# Nanobody design against a BrnT family toxin from Curvibacter

A tryptophan set in a helix is the most distinctive residue on one face of the BrnT family toxin from Curvibacter, a surface that also carries aliphatic side chains and several arginines. The binder is a 121-residue nanobody, numbered sequentially along its chain rather than by an antibody scheme. Each verdict on binding rests on a predicted score for the interface, and the structures too are computed, not measured.

Target sequence: MVELEYDLLKNEANIRDRGLSYEWVRQFDFESSLIWQDTRQHYSEARYIALGLIGSRAHVVVYAETDRGIRVISFRKANHREQRRYEQETQSRNG

Starting design: QVQLVESGGGLVQAGGSLRLSCAASGYTLSSHDVGWFRQAPGKEREGVAAMWADDDFPLYADSVKGRFTISRDKGKNTVYLQMDSLKPEDTATYYCAANVELPGGTTVSHWGQGTQVTVSS

Computed backbone of the complex, before any changes:
């Protein structure tokens, strides 16, 4: 059972700006996601980017691992290119 | 030009039920992702329920799962939140939101003005 942590002010901003609660990450399908480490900067902790589904809709979660689960750093819907990428990559993996 | 109007709020005793409605004008709700959010005094706005346009996939906060149901009526251009087994901690202003996807995948959120729900013990 994975615990979900996040900054309350970031969650509030994401709700205001995107209509997305970080709580929805509880329903994100990490098992079938495309995941890679975020190496764009030298972060004080390892960060990961997951491209995966909630329902049929792809989303992007940036997160760090914690002792009990994950801490959400950012969360948004995938754009059209990312949605197509996910579909192509997972069809290739399945077939 | 896009307007969202929430209704159905009020005062109810704990254990009671309310049905919130969100009517849209200026566009068709069934083609957009929609959600219900709430904010109590002194607290941050939180997500309550959401529904994707593509597959009507419902999402719920853990605190309301099994008690609240989001639905939409495409014929009436309306989204509902059925709230059952209400608790005092459900007291808040409830807002509906619709997310309009722009070219390139960027979204813009449109918000209603809110409807007050007060649950007395």
């Amino acid at each position: 059972m994975v615990e979900l942590e996040y900054d309350l002010l970031k969650n509030e901003a994401n709700i205001r700006d995107r209509g997305l609660s970080y709580e929805w990450v509880r329903q994100f399908d990490f098992e079938s996601s495309l995941i890679w480490q975020d190496t764009r900067q030298h972060y004080s902790e390892a960060r990961y980017i997951a491209l995966g589904l909630i329902g049929s809709r792809a989303h992007v979660v940036v997160y760090a691992e914690t002792d009990r689960g994950i801490r959400v750093i950012s969360f948004r819907k995938a754009n059209h290119r990312e949605q197509r990428r996910y579909e192509q990559e997972t069809q290739s993996r399945n077939g | 030009q896009v307007q969202l109007v929430e209704s159905g709020g009020g005062l109810v005793q704990a254990g009671g039920s309310l049905r919130l409605s969100c009517a849209a004008s200026g566009y068709t709700l069934s083609s957009h992702d929609v959600g219900w959010f709430r904010q109590a005094p002194g607290k941050e706005r939180e997500g309550v329920a959401a529904m994707w346009a593509d597959d009507d996939f419902p999402l719920y906060a853990d605190s309301v799962k099994g008690r609240f149901t989001i639905s939409r009526d495409k014929g009436k251009n309306t989204v509902y939140l059925q709230m059952d087994s209400l608790k005092p901690e459900d007291t808040a202003t409830y807002y509906c939101a619709a997310n309009v996807e722009l070219p390139g995948g960027t979204t813009v959120s449109h918000w209603g003005q809110g409807t007050q729900v007060t649950v007395s013990s």

All mutations are in the nanobody, and each trial is made on the best design so far. The starting design has no reliable modelled position on the target.

Trial 1. F57L and L59I trade an aromatic ring for a smaller aliphatic group and move the branch point of a leucine, both in CDR2. Neither original residue has contacts that can be trusted. Predicted binding is reduced, and the placement stays uncertain.

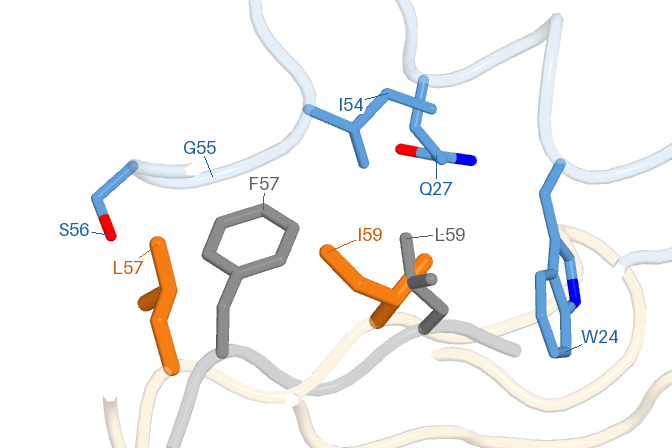
Binder mutations F57L and L59I near target W24, Q27, I54, G55 and S56, with old side chains gray, new ones orange and target residues blue, as in all close-ups. Only one of the repeated predictions is pictured each time, with dashes for its possible hydrogen bonds; a bond that most other predictions lack is treated as absent in the text.

Trial 2. D33Q removes a negative charge from CDR1, and A50Y puts a large ring in place of a methyl group in CDR2. The partners of the old residues are unknown. This variant scores below the starting design and does not settle on the target either, so there are no contacts to explain the drop.

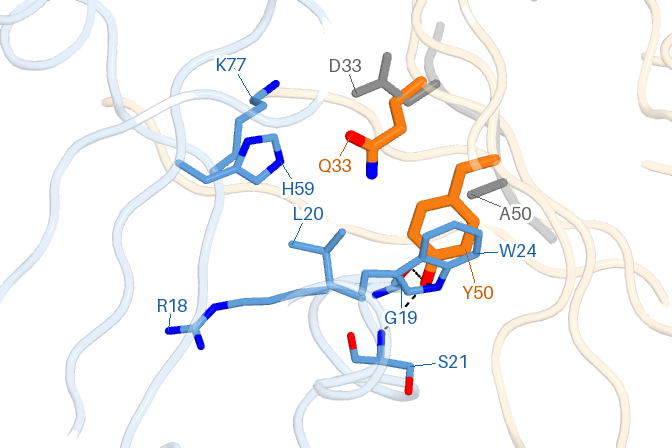
Binder mutations D33Q and A50Y with target R18, G19, L20, S21, W24, H59 and K77.

Trial 3. A50G and F57L both take bulk out of CDR2, at positions with no established contacts. The result is expected to be a weaker binder. Lost hydrophobic surface could be the reason, but the model is too uncertain to show it.

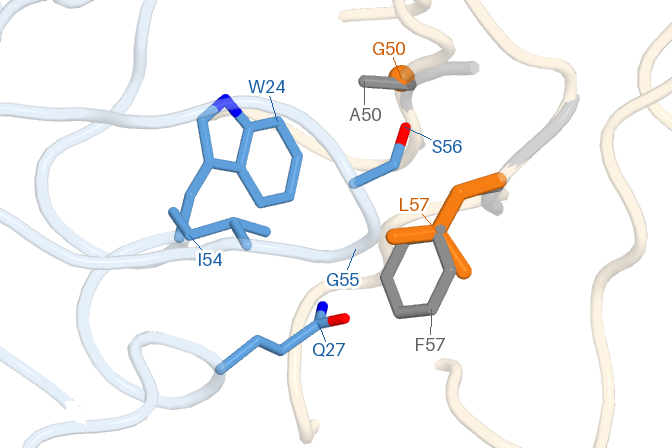
Binder mutations A50G and F57L with target W24, Q27, I54, G55 and S56.

Trial 4. F57L with L59Y in effect moves an aromatic ring two places along the still unplaced CDR2. The design is predicted to bind worse, and no dependable arrangement emerges.

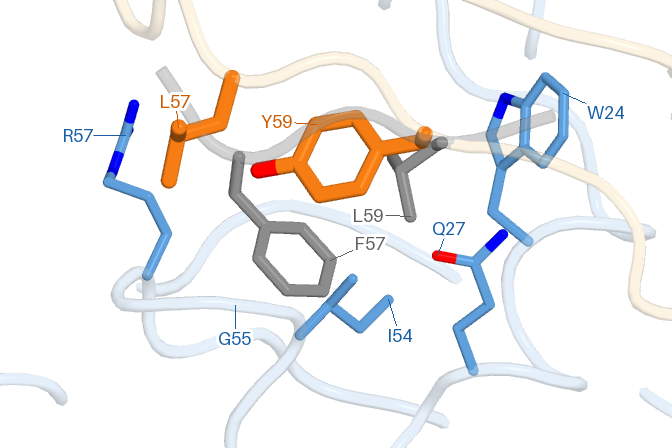
Binder mutations F57L and L59Y with target W24, Q27, I54, G55 and R57.

Trial 5. W52D and L59N replace two hydrophobic CDR2 side chains, whose partners are undefined, with small polar ones. Predicted binding is reduced. Burying hydrophobic surface often drives association, though with the complex unresolved that is only a guess here.

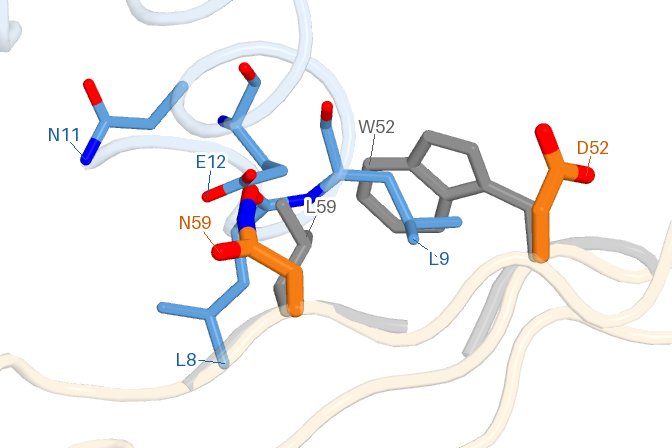
Binder mutations W52D and L59N with target L8, L9, N11 and E12, the old binder overlaid on the new pose.

Trial 6. A50I enlarges a CDR2 side chain, and P58A frees the backbone from a proline ring. Neither old residue has a known partner. The pair scores below the starting design, which remains the best so far, and again yields no trustworthy contacts.

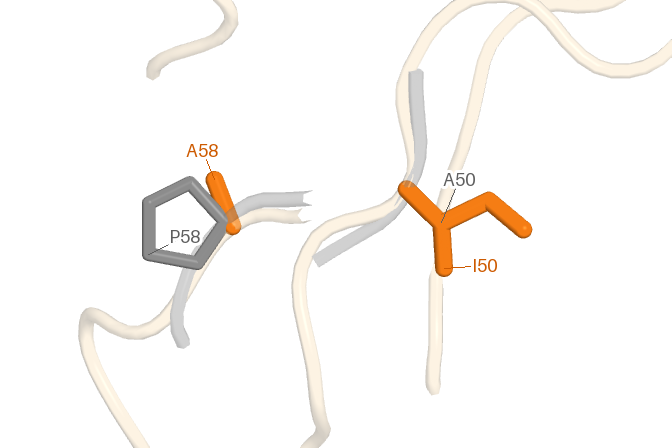
Binder mutations A50I and P58A, the old binder overlaid on the new pose, with no target residue near enough to draw.

Trial 7. L59I in CDR2 is combined with G104D in CDR3, at two positions without reliable contacts. Predicted binding is improved, and both mutations are carried forward. The nanobody now has a defined place on the target. Its I59 lies against target W24, Q27 and I54, while its D104 makes no lasting contact. A compact branched side chain plausibly suits this largely hydrophobic patch. However, L59I also featured in trial 1, and neither mutation is tested alone, so the credit belongs to the pair.

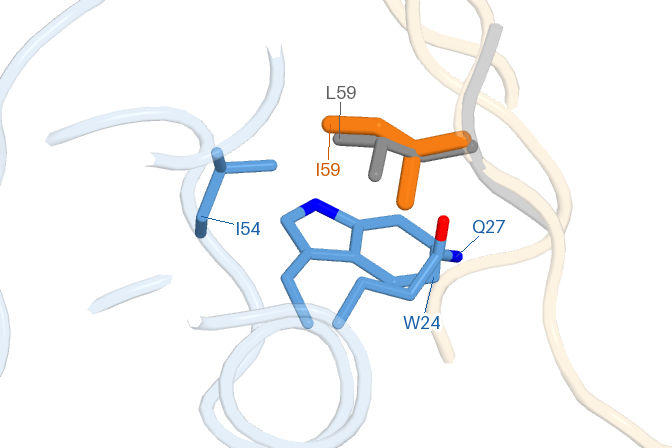
Binder mutation L59I with target W24, Q27 and I54.

Trial 8. N99D adds a negative charge to a CDR3 residue that only grazes target R18. Predicted binding is essentially unchanged, and N99 stays. Binder D99 and D33 both form salt bridges with target K77, and binder W52 packs against that lysine, but the salt bridge from binder D62 to target R26 disappears. The gains and the loss may simply cancel.

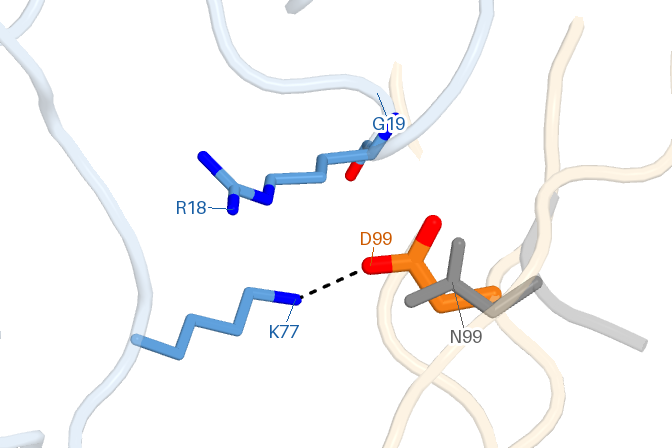
Binder mutation N99D with target R18, G19 and K77.

Trial 9. D33N neutralizes the CDR1 aspartate that pairs with target R57. Alongside it, F57N removes the CDR2 ring that rests on target I54 and G55. The variant is expected to be a much weaker binder and is dropped. The model can no longer place it with confidence. Losing a charge pair and a hydrophobic contact together is the likely cause, though their shares cannot be separated.

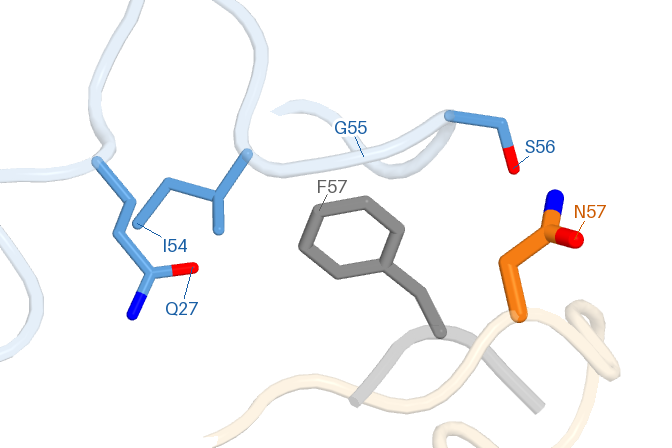
Binder mutation F57N with target Q27, I54, G55 and S56.

Trial 10. T106S and S109T exchange two small hydroxyl side chains in CDR3. Binder T106 has no consistent contact, while S109 hydrogen-bonds to the backbone of target G19. Predicted binding is greatly improved, making this the best design so far. Binder S106 remains out of contact, but T109 now bonds to the backbone of both D17 and G19 on the target. Threonine's branching may hold the hydroxyl in a useful orientation, although S106 could also contribute through the shape of the loop.

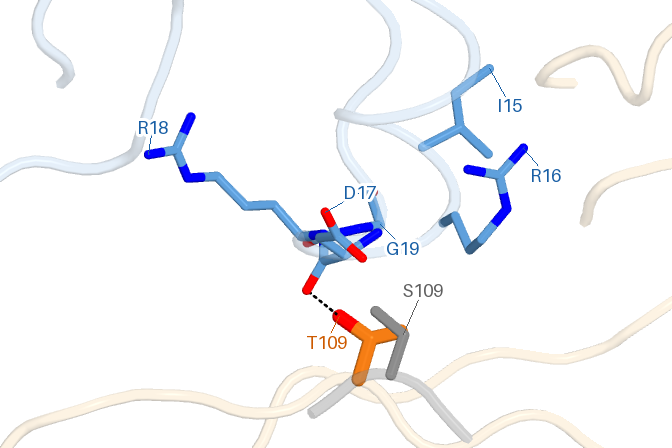
Binder mutation S109T with target I15, R16, D17, R18 and G19.

Trial 11. G105Y installs a large aromatic side chain on a CDR3 glycine that has no regular partner. The design is predicted to bind worse, so the glycine stays. Binder Y105 does reach target N79 and H80, and binder D33 and W52 pack against target K77. However, binder T109 loses its bond to target G19. The loop may need glycine's flexibility more than it needs additional contacts.

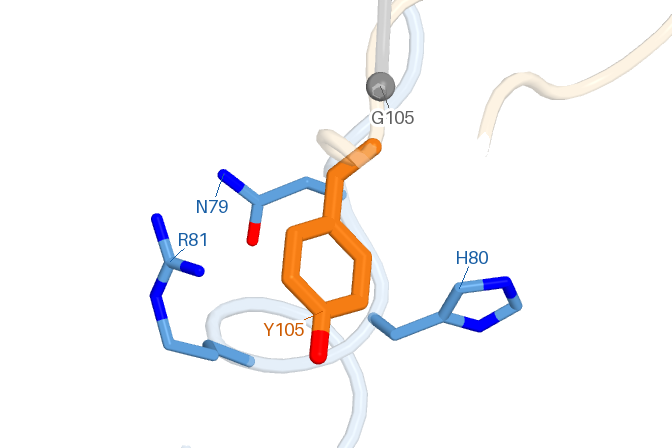
Binder mutation G105Y with target N79, H80 and R81.

Trial 12. T107P puts proline at another CDR3 position that makes no persistent contact. This is expected to be a stronger binder, and it becomes the best design so far. Binder P107 packs against target D17 and R18. Binder N99 also packs on target R18, and binder D54 gains a salt bridge to target K77. Proline probably stiffens the loop in a shape that fits the target helix. Binder T109 again loses its bond to target G19, so that loss alone is unlikely to explain trial 11.

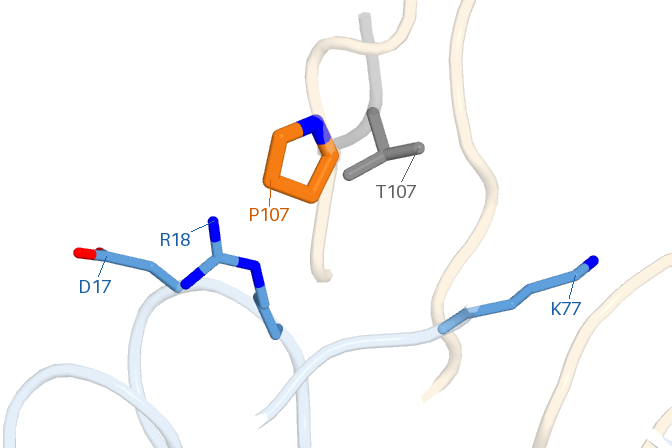
Binder mutation T107P with target D17, R18 and K77.

Trial 13. D33P replaces the CDR1 residue that forms a salt bridge with target R57, and A53S adds a hydroxyl to a CDR2 residue that just brushes the same arginine. The variant scores far below the best design so far and is discarded. Its position on the target becomes uncertain. As in trial 9, the acid at binder position 33 is gone, which suggests that it matters, but proline's backbone restriction or the serine could also be responsible.

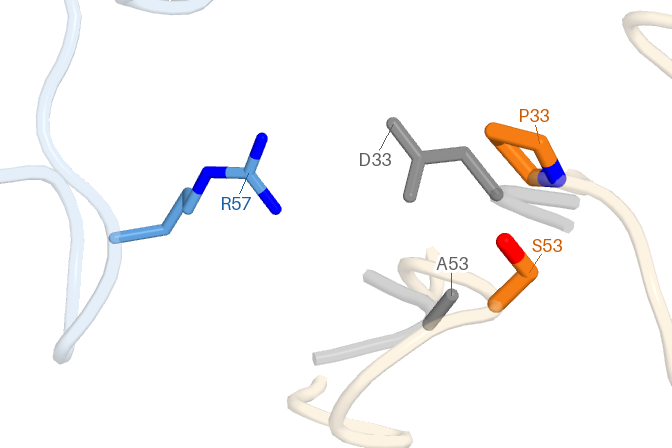
Binder mutations D33P and A53S with target R57.

Trial 14. D55S alters a CDR2 aspartate that hydrogen-bonds to target S56, including its backbone. N99E lengthens and charges the CDR3 residue that packs on target R18 and bonds to its backbone. Predicted binding is sharply reduced, and neither is kept. Binder S55 hardly reaches target S56. Binder E99 and D33 pair with target K77, and binder W52 packs against it. Meanwhile, binder D54 loses its salt bridge to that lysine and its packing on target R57, and binder P107 comes away from target R18. The glutamate may compete for the lysine and draw CDR3 off the helix, but it is not tested alone.

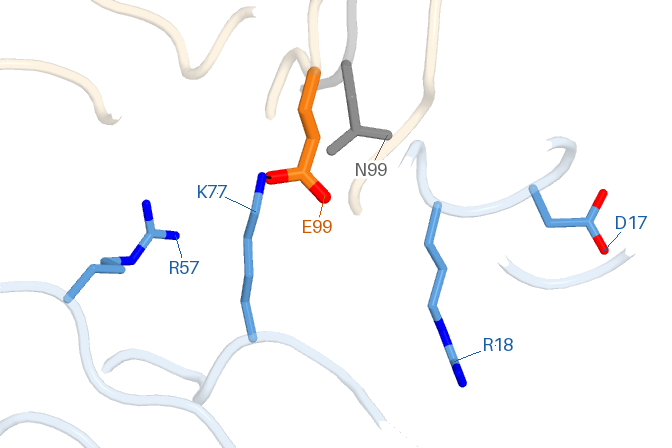
Binder mutation N99E with target D17, R18, R57 and K77.

Trial 15. N99T places a branched, neutral side chain at the CDR3 position that packs against target R18 and hydrogen-bonds to its backbone. The design is predicted to bind better, and T99 is carried forward. Threonine makes the same contacts as asparagine, so they do not account for the gain. Its more restricted side chain may hold them at a lower cost in flexibility.

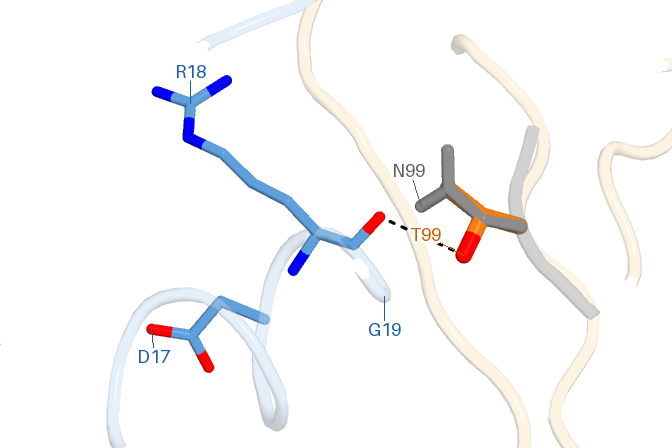
Binder mutation N99T with target D17, R18 and G19.

Trial 16. D55G deletes the CDR2 side chain that hydrogen-bonds to target S56. Predicted binding is about the same, and the aspartate is retained. The new glycine holds no stable contact, and binder F57 stops packing on target I54. These contacts seem to add little, or glycine's backbone freedom makes up for them. This hints that N99E did more of the damage in trial 14, although serine need not behave like glycine.

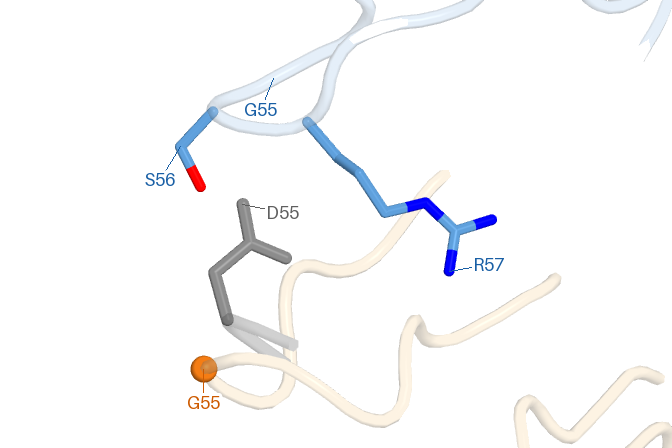
Binder mutation D55G with target G55, S56 and R57.

Trial 17. T99I and T109R replace two CDR3 threonines. The first packs on target R18 and bonds to its backbone, and the second bonds to the backbone of target D17. The result is expected to be a far weaker binder and is set aside. No reliable complex remains. Isoleucine has no hydroxyl to offer, and arginine brings bulk and positive charge close to target R16 and R18, so either could disrupt the fit.

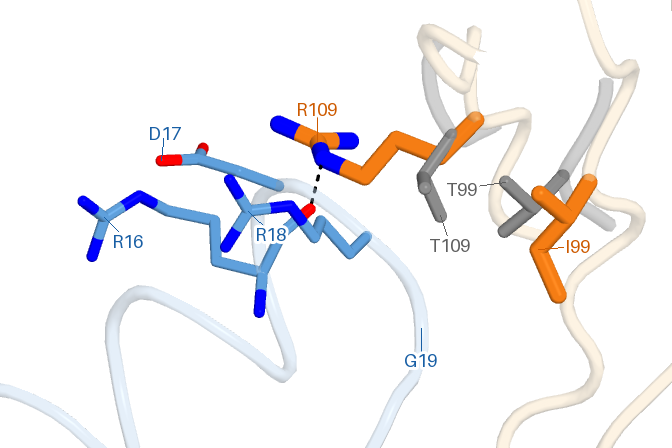
Binder mutations T99I and T109R with target R16, D17, R18 and G19.

Trial 18. A53P and F57L both lie in CDR2, where the alanine lightly touches target R57 and the phenylalanine covers target I54 and G55. The pair scores below the best design so far and is not kept. Binder P53 still only skims the arginine, binder L57 has no sustained contact, and binder D54 loses its salt bridge to target R57. Leucine may be too small to replace the ring, and proline may shift the neighbouring aspartate.

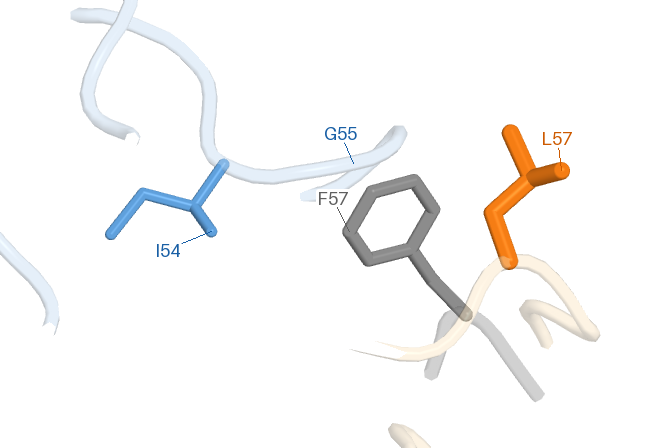
Binder mutation F57L with target I54 and G55.

The best design overall comes from trial 15 and carries L59I, N99T, G104D, T106S, T107P and S109T. It is predicted to bind far better than the starting design, and its interface is modelled with confidence.

Final design: QVQLVESGGGLVQAGGSLRLSCAASGYTLSSHDVGWFRQAPGKEREGVAAMWADDDFPIYADSVKGRFTISRDKGKNTVYLQMDSLKPEDTATYYCAATVELPDGSPVTHWGQGTQVTVSS

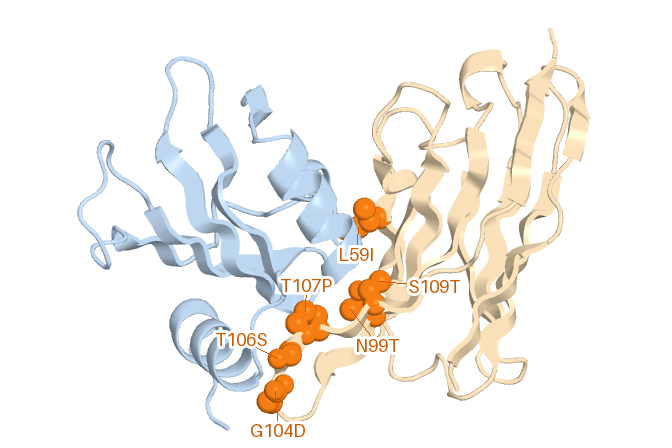
The whole final complex, with the target pale blue, the binder pale orange and side chains that differ from the start as orange spheres.

The predictions favor hydrophobic cover for the patch around target W24 and I54. Binder A50 and I59 pack on the tryptophan, while W52, F57 and I59 meet the isoleucine, and W52 also reaches target L20, R57 and H59. Every variant that replaces binder A50, W52 or F57 scores lower, although each carries a second mutation. Beside this patch, the predictions favor keeping the acids at binder positions 33 and 54, which pair with target R57 and, for D54, with K77 as well.

Along target D17 and R18, the predictions favor small, conformationally restricted residues: threonines at binder positions 99 and 109 to bond with the backbone, and proline at 107 for packing. Binder framework residues F37, R45 and W111 cover target I15, and the backbone of binder Y60 bonds to target Q27, but none of these is varied. The bonds from binder D55 to target S56 appear dispensable.

The changes to avoid, on these predictions, are tyrosine at binder position 105, removal of the acid at 33 or the ring at 57, and the isoleucine and arginine pair at 99 and 109. An acid at binder position 99 finds target K77 but brings no predicted gain, so an extra salt bridge has to be weighed against the contacts it displaces.